# A nanobody against a bacterial DUF4157 domain-containing protein

The site on this bacterial DUF4157 domain-containing protein posed a mixed chemical problem. A loop presented hydrophobic side chains alongside backbone groups able to form hydrogen bonds, while nearby helices added tyrosines, a histidine and charges of both signs. A binder had to cover the nonpolar surface without leaving buried polar groups unpaired.

Target sequence: MKSYIAPRWLAWLLKKFGFLAINLPPFGVFFVNQWDEKSALYKHELVHWEQYKKMGLVNFYLTYLWYQVRYGYQNNPMEIEARQ

Starting nanobody (VHH): QVQLVESGGGLVQAGGSLRLSCAASGRTHSIFLAGWFRQAQGKEREFVATIVWEDGNAYYTNSVKGRFTISRDDATNTVYLQMNSLKPEDTAIYYCAAELRVPSRGINDPKLYEYWGQGTQVTVSS

The predicted pose of the binder on its target:
């Protein structure tokens, strides 16, 4: 999983909307602040990366968006899995 | 199970300062986010500040940046909100909140947080 510190403009935008990180396959994950591979947040993003690897790019995004529309963020099954 | 108890609220003149405390008990080693929300009379509960426990990074709503500071004390499992340069519009009930699950977003949404204190009143007179 390629991991980056978000550039200043992206970090500002992410903080404004309440994000700690954003996972953008196939490019990688962008963290608002320094990451630690042992951190709980890093492990959260690994779950999304593994979902992407299992499902493929197109299926990952289409399924995620459909779940977001139907269930919202709190109840999105892909997010529930990652928050565990 | 986590229990949260707020303290430190009160009446203060505009321009003054208060320090809120939130003591956590129970499964405190599992806390991922700890933060503060506030609710003024007749308004929805709104985000003030939150801290990621594992790294100490703090996040604030724009209206309090530069005036409020959130911090945590790992030894006592306590979260603090130092409120400086208080304004009458800061008058509200302040709630401590905690989340044990590990979300990557929604940290400013009260629905994200599972555990809440009963609140402490902060009144800023002009």
């Amino acid at each position: 999983m390629k991991s980056y510190i978000a550039p200043r403009w992206l970090a500002w935008l992410l903080k404004k909307f309440g994000f700690l990180a954003i996972n953008l396959p196939p490019f990688g994950v962008f963290f608002v602040n320094q990451w630690d591979e042992k951190s709980a947040l890093y492990k959260h993003e690994l779950v999304h990366w593994e979902q992407y690897k299992k499902m493929g790019l197109v299926n990952f995004y289409l399924t995620y968006l459909w779940y977001q529309v139907r269930y919202g963020y709190q109840n999105n099954p892909m997010e529930i899995e990652a928050r565990q | 199970q986590v229990q949260l108890v707020e303290s430190g609220g009160g009446l203060v003149q505009a321009g003054g300062s208060l320090r809120l405390s939130c003591a956590a008990s129970g499964r405190t080693h599992s806390i991922f986010l700890a933060g503060w929300f506030r609710q003024a009379q007749g308004k929805e509960r709104e985000f003030v500040a939150t801290i990621v426990w594992e790294d100490g990074n703090a996040y604030y709503t724009n209206s309090v940046k530069g005036r409020f500071t959130i911090s945590r004390d790992d030894a006592t499992n306590t979260v603090y909100l130092q409120m400086n340069s208080l304004k009458p519009e800061d008058t509200a009930i302040y709630y401590c909140a905690a989340e044990l699950r590990v979300p990557s977003r929604g940290i400013n949404d009260p629905k994200l947080y599972e555990y809440w204190g009963q609140g402490t009143q902060v009144t800023v007179s002009s």

All structures, gains, losses and neutral results described here were computational estimates, not measurements. Residues were numbered sequentially along each chain, not by an antibody scheme. Each mutant was made from, and compared with, the best design so far, called the reference.

## CDR3 and CDR1 around the target loop

The first mutant carried N108Y in CDR3, and it was superior to the starting design by the score. The binder's Asn108 had only grazed target Lys16, Phe17 and Gly18. Tyr108 lay against target Lys15, Phe17 and Gly18 and hydrogen-bonded to the Lys15 backbone, so the larger ring probably covered surface that asparagine could scarcely reach. Binder Glu54 also gained a hydrogen bond to the backbone of target Leu41. This mutant became the reference.

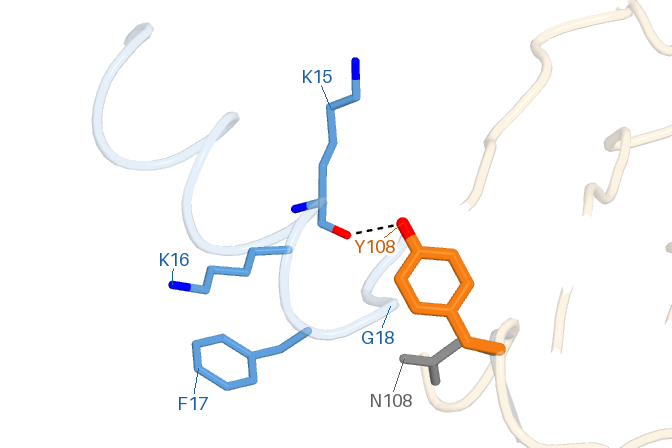
N108Y beside target Lys15, Lys16, Phe17 and Gly18, with the old side chain in gray, the new one in orange and the target residues in blue. These views use one predicted model apiece and draw its polar contacts as dashes; the discussion ignores those that don't recur across predictions.

With H29S and S30G in CDR1 and P103K in CDR3, the modelled interaction got stronger. Neither CDR1 position had a steady target contact before or after. Binder Pro103 had rested on target Arg83, whereas Lys103 lay against target Tyr73, as did binder Leu112. Target His44 lost its contacts with binder Ser104 and met Val102 instead; Ser104 gained packing with target Ala21, and binder Phe32 left target Ala40. Replacing a rigid proline may have let CDR3 settle differently, but no substitution could be credited alone. All three were carried forward.

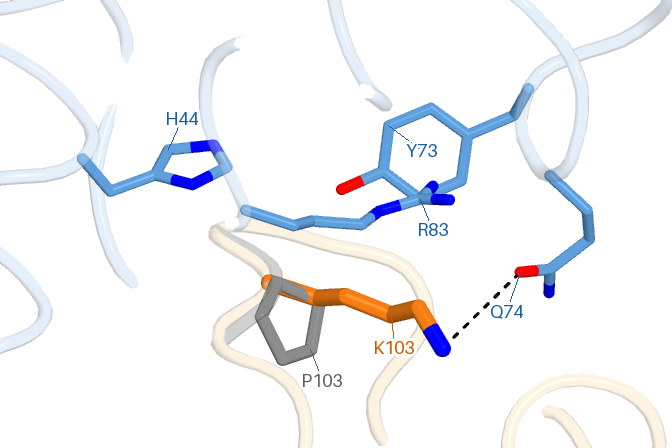
P103K with target His44, Tyr73, Gln74 and Arg83.

F32Y in CDR1 left the score essentially unchanged. Either ring sat against target Leu20, and the added hydroxyl found no partner on the target, while binder Ser104 lost its packing with target Ala21. The ring seemed to be the useful part, and Phe32 stayed.

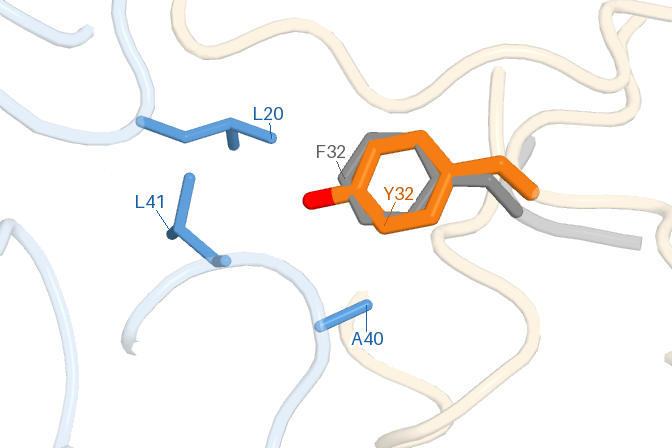
F32Y near target Leu20, Ala40 and Leu41.

The CDR3 mutant K111Y scored about level with the reference. Binder Lys111 had brushed target Gln74, and Tyr111 formed a hydrogen bond to it through its own backbone. The ring itself gained no contact, which may explain the lack of benefit. Lys111 was retained.

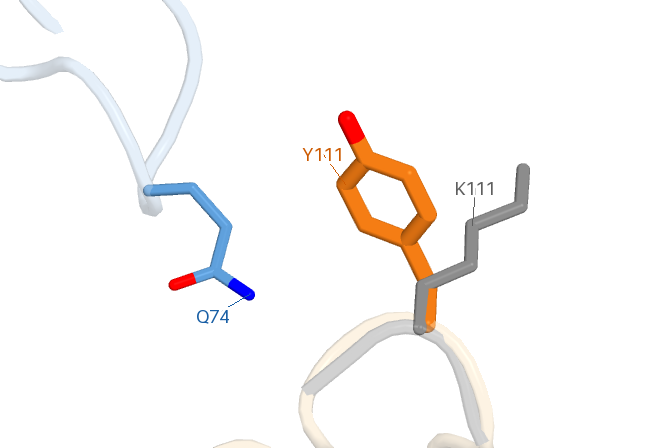
K111Y beside target Gln74.

Shortening a CDR3 side chain with I107V made no appreciable difference to the modelled interaction. Valine, also branched and nonpolar, kept the backbone-to-backbone hydrogen bond with target Gly18 and the packing against Gly18 and Leu20. CDR2 gained hydrogen bonds to target Lys15 and switched its link with target Asn33 from Tyr59 to Asp55, while binder Ser104 and Tyr108 lost some packing. These shifts may have cancelled out, and Ile107 stayed.

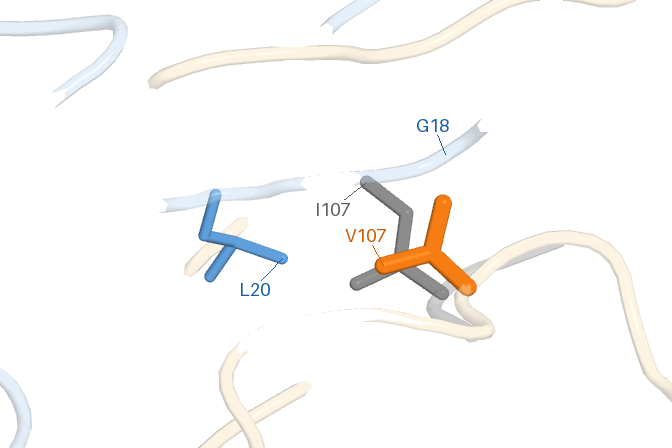
I107V with target Gly18 and Leu20.

Y108W was inferior by the score and was not kept. Binder Trp108 still covered target Phe17 and Gly18, but lost both the packing against target Lys15 and the hydrogen bond to its backbone. Binder Glu54 also lost its packing with target Ala40. The bulkier indole apparently fitted this edge of the site less well than a single ring.

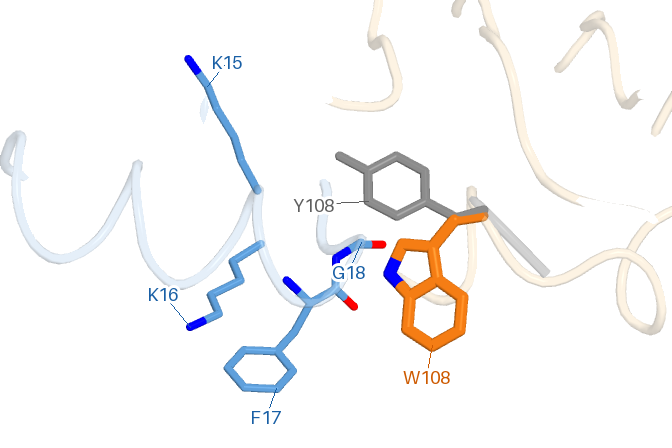
Y108W with target Lys15, Lys16, Phe17 and Gly18.

## The surface around target Tyr73 and Gln74

E99D, at the base of CDR3, strengthened the modelled interaction and joined the reference. Binder Glu99 had made no steady contact with the target, and Asp99 only skimmed target Gln74. The contacts did not explain the gain. One possibility was that the same charge on a shorter side chain better suited the loop's own conformation.

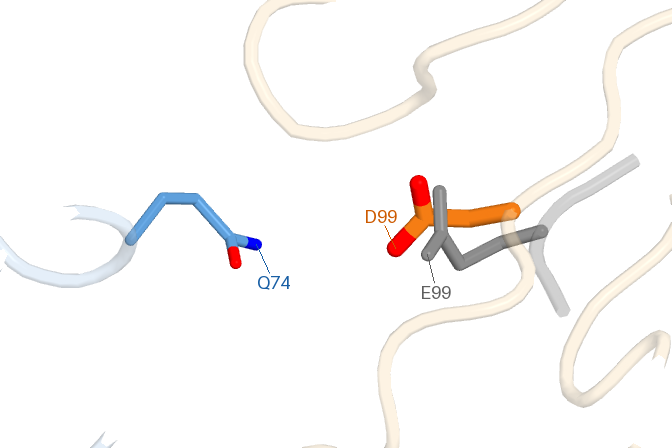
E99D near target Gln74.

After R105F in CDR3, the modelled interaction got weaker. Binder Arg105 had lain against target Phe19 and Tyr73 while hydrogen-bonding to target Tyr64 and Gln68. Phenylalanine preserved the packing but could form neither bond, and a new contact between binder Phe32 and target Leu41 did not compensate. This patch appeared to suit a side chain that combined a long packing surface with a polar tip, and Arg105 remained.

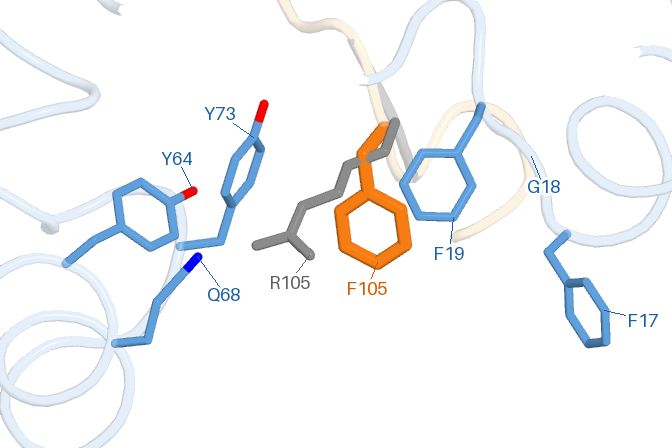
R105F among target Phe19, Tyr64, Gln68 and Tyr73.

## The patch around target Leu20

The CDR1 mutant F32D was far inferior by the score. Binder Phe32 had covered target Leu20, whereas Asp32 held no lasting contact. Binder Glu54 lost contacts at target Ala40 and Leu41, and CDR3 showed both gains and losses. Since tyrosine had been tolerated here, the likely cause was the exchange of a ring for a short, charged group beside a hydrophobic residue. The reference kept Phe32.

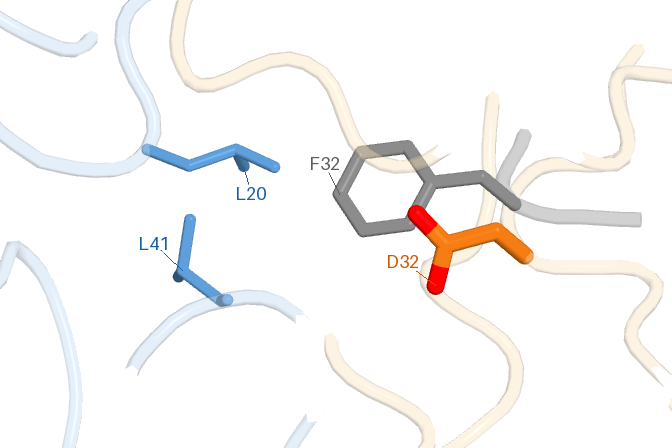
F32D with target Leu20 and Leu41.

Combining F32T, I107V and Y108A made the modelled interaction much weaker, and the mutant was dropped. The nanobody could not be placed reliably on the target, so its new contacts were unknown. I107V had been neutral alone, which cast suspicion on the removal of the rings that had met target Leu20 and the stretch from Lys15 to Gly18. Their separate costs were unresolved.

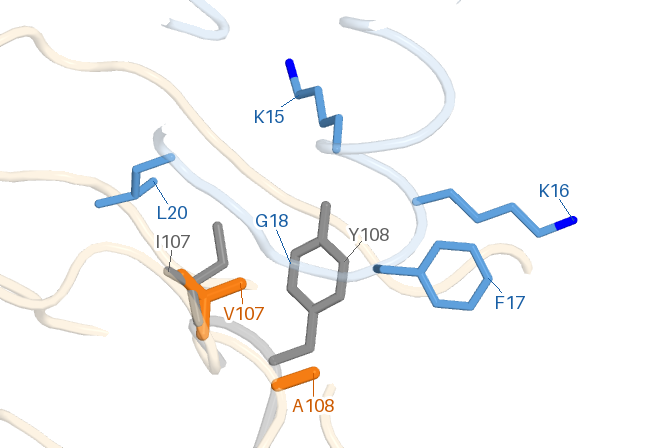
I107V and Y108A with target Lys15, Phe17, Gly18 and Leu20.

## The CDR3 tip and its flanks

A mutant bearing R101I, S104D and Y108W was inferior to the reference by the score. Binder Ser104 had hydrogen-bonded to target Glu45. Asp104 kept the backbone bonds and added a side-chain bond to target Tyr73, but brought a negative charge close to target Glu45 and Glu79. Binder Ile101 retained target Arg83 and lost Gln74, Trp108 again lost target Lys15, and Arg105 lost its bond to target Gln68. Charge repulsion was plausible, although Y108W had already been unfavorable alone. None was retained.

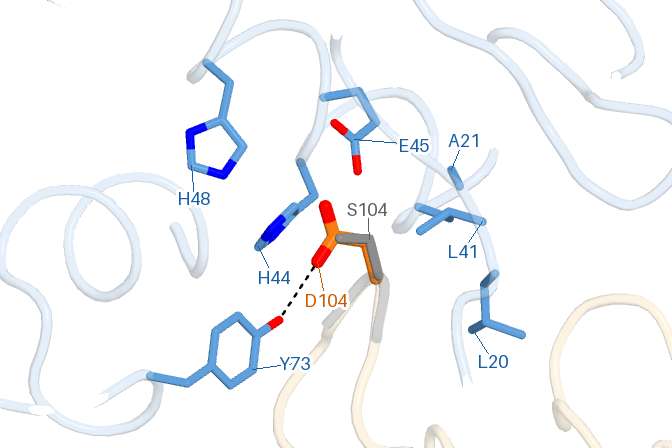
S104D among target Leu20, Ala21, His44, Glu45 and Tyr73.

Together, S29H, L100Q and Y108F were about neutral by the score, so the reference stood. Binder positions 29 and 100 had no steady target contact in either form. Phe108 lost the hydrogen bond to the backbone of target Lys15 but, unlike tryptophan, kept the packing against Lys15 as well as Phe17 and Gly18. Unless the other substitutions masked a cost, the fit of the ring mattered more than its hydroxyl.

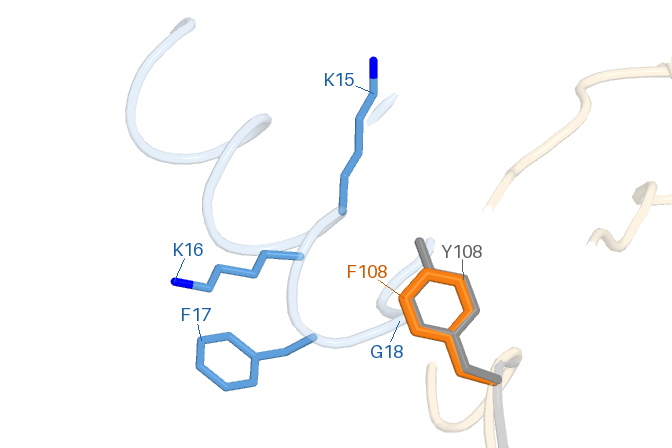
Y108F beside target Lys15, Lys16, Phe17 and Gly18.

The adjacent substitutions K103R, S104K and R105Y sharply weakened the modelled interaction and were discarded. Binder Arg103 stayed against target Tyr73. Lys104 formed salt bridges with target Glu45 and Glu79, but lost the backbone hydrogen bonds to target Ala21 and Tyr73. Binder Tyr105 kept the packing with target Phe19 and Tyr73 without arginine's bonds to Tyr64 and Gln68. Complementary charge was apparently not enough to offset the disturbed hydrogen bonding.

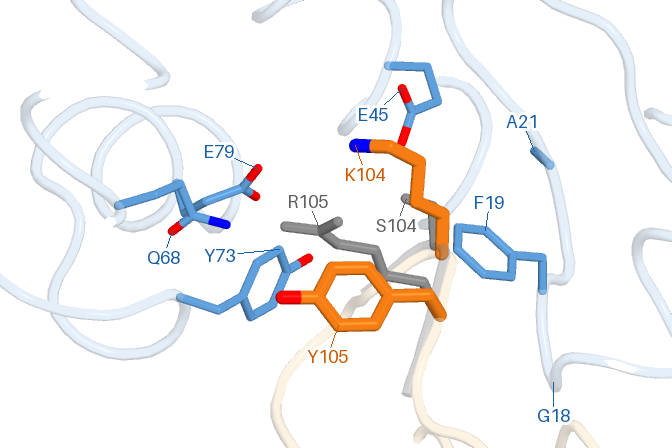
S104K and R105Y with target Phe19, Ala21, Glu45, Gln68, Tyr73 and Glu79.

S104N, G106L and Y108K gave a mutant that was far inferior by the score. Binder Asn104 hydrogen-bonded to target Glu45 and Tyr73, and Leu106 kept the backbone bond to target Gly18 while adding contact with Tyr73. Binder Lys108 bonded to the backbone of target Lys15 and Lys16 but gave up the ring's packing against Lys15 and Phe17, and binder Arg105 lost target Gln68. Lost packing, or strain from enlarging two small loop residues, may have outweighed the new contacts. The reference was unchanged.

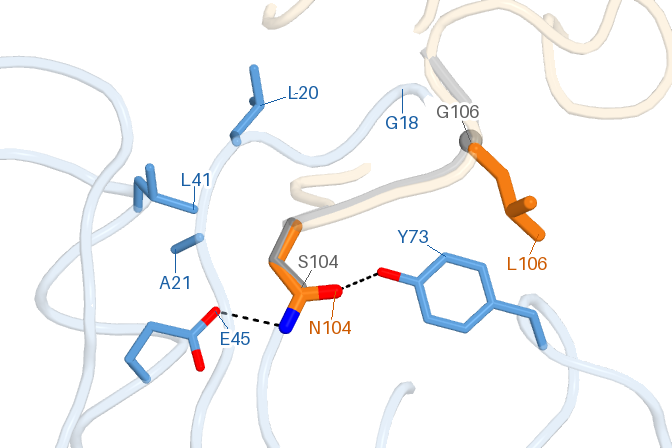
S104N and G106L near target Gly18, Leu20, Ala21, Glu45 and Tyr73.

When V102T, K103S and Y108F were introduced, the modelled interaction got much weaker, and none was kept. Binder Thr102 still met target Ala40 and His44, adding a backbone hydrogen bond to the latter, and Ser103 still touched target Tyr73. Binder Phe108 again lacked only the hydroxyl's bond. Elsewhere, CDR3 lost packing with target Ala21 and Gln74 and its bond to Gln68. Because Y108F had appeared in a neutral mutant, a more polar residue at 102 and a shorter one at 103 were the likelier causes.

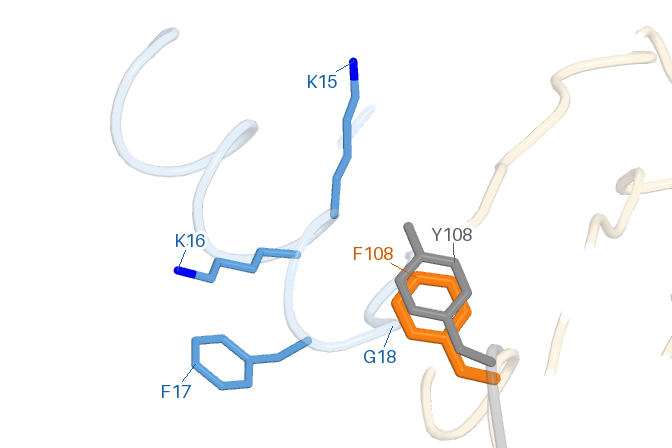
Y108F with target residues Lys15 to Gly18.

S104H on its own was inferior by the score. Binder His104 preserved serine's backbone bonds and the hydrogen bond to target Glu45, and it packed more widely, against target Phe19, Ala21, Glu45 and Tyr73. However, the neighbouring binder Arg105 lost its bond to target Tyr64. The imidazole may have crowded a space better suited to a small side chain, and Ser104 stayed.

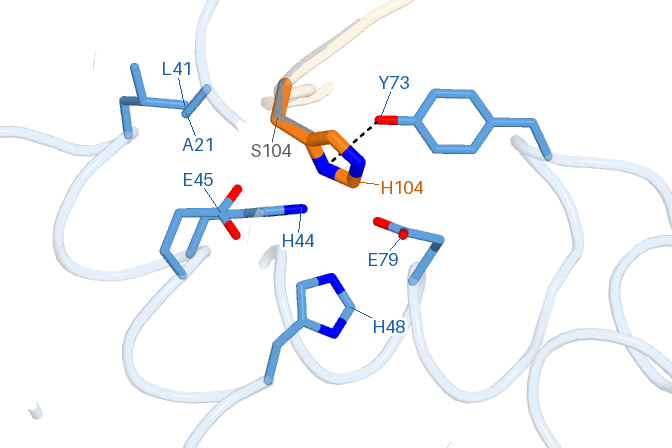
S104H among target Ala21, His44, Glu45, Tyr73 and Glu79.

## The span from target Leu20 to Tyr73 and Arg83

With F32P, R101I and K103R, the design was far inferior by the score and was set aside. Binder Pro32 lost the contact with target Leu20, Ile101 kept target Arg83 but not Gln74, and Arg103 remained against target Tyr73. Binder Glu54 also lost its bond to the backbone of target Leu41. The resemblance to F32D suggested that the missing ring contributed, though this mutant did not isolate it.

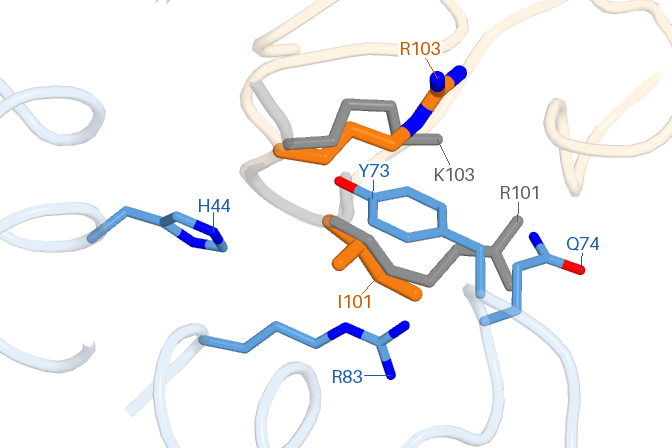
K103R and R101I with target His44, Tyr73, Gln74 and Arg83.

The single substitution K103S weakened the modelled interaction. Serine still touched target Tyr73, but binder Leu112 came away from target Tyr73 and Gln74. The long lysine side chain may have helped organize that neighbouring packing, which had also been absent with proline at 103. Lys103 was retained.

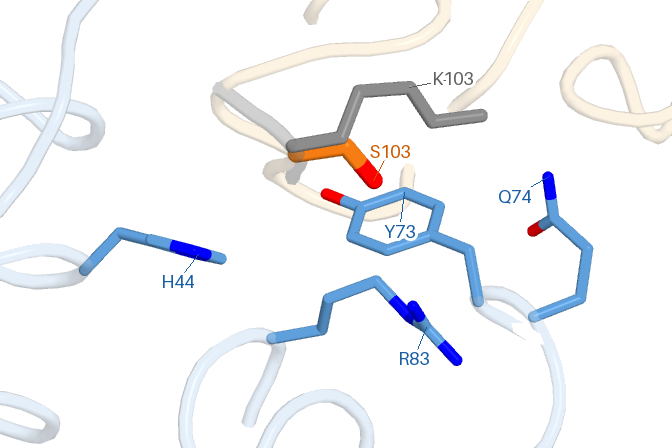
K103S near target His44, Tyr73, Gln74 and Arg83.

For the mutant combining V102Y, G106T and L112N, the modelled interaction got far weaker. No dependable arrangement of the complex emerged, so contacts could not explain the result. In the reference, binder Val102 had fitted against target Ala40 and His44, Gly106 had paired with the backbone of target Gly18, and Leu112 had covered target Tyr73 and Gln74. Added bulk, restricted backbone geometry or lost nonpolar surface could each have contributed. None of the substitutions was kept.

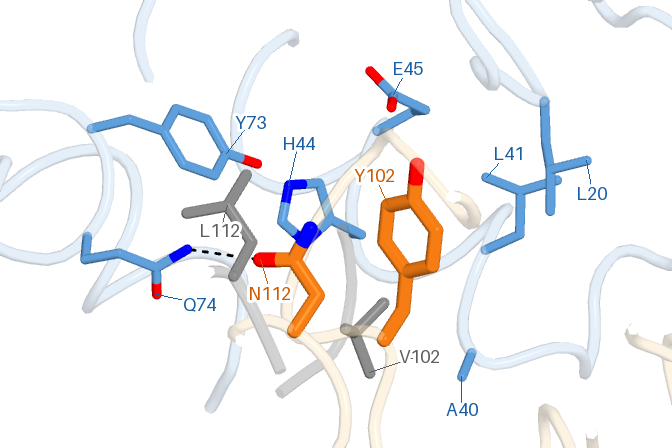
V102Y and L112N with target Ala40, His44, Tyr73 and Gln74.

## The interface as a whole

The best design carried H29S, S30G, E99D, P103K and N108Y. It was far superior to the start by the score, and its interface was predicted with moderate confidence.

Final sequence: QVQLVESGGGLVQAGGSLRLSCAASGRTSGIFLAGWFRQAQGKEREFVATIVWEDGNAYYTNSVKGRFTISRDDATNTVYLQMNSLKPEDTAIYYCAADLRVKSRGIYDPKLYEYWGQGTQVTVSS

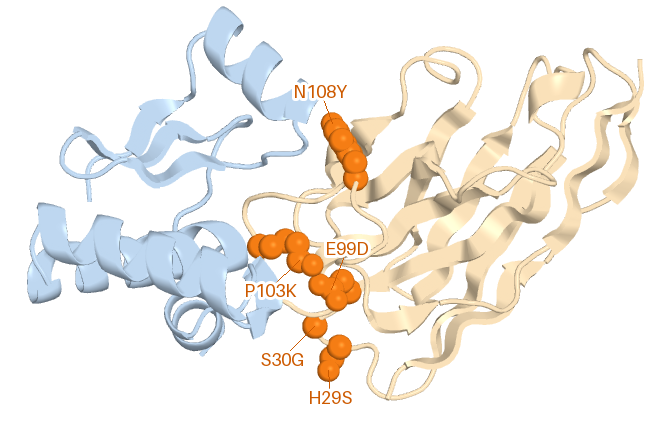
The whole final complex, with the target in pale blue, the binder in pale orange and the side chains that differ from the start as orange spheres.

The predictions favored a CDR3 that paired its backbone with target Gly18, Leu20 and Ala21 through binder Ser104, Gly106 and Ile107, with valine tolerated at 107. They favored a small hydrogen-bond donor at 104 facing target Glu45, and arginine at 105 to lie against target Phe19 and Tyr73 while reaching Tyr64 and Gln68. Phenylalanine or tyrosine suited binder position 32 over target Leu20. Tyrosine, and probably phenylalanine, suited 108 against target Lys15, Phe17 and Gly18. In the binder, lysine was preferred to serine at 103, and aspartate to glutamate at 99. Its Val102 and Leu112 supplied nonpolar packing, and Val52, Glu54, Tyr59 and Arg101 completed the interface, though none of these was varied alone.

The predictions disfavored aspartate at binder position 32, tryptophan at 108, phenylalanine at 105 and histidine at 104. They also ran against every combination that removed the ring at 32 or 108 or enlarged Ser104 or Gly106, even when it added hydrogen bonds or salt bridges.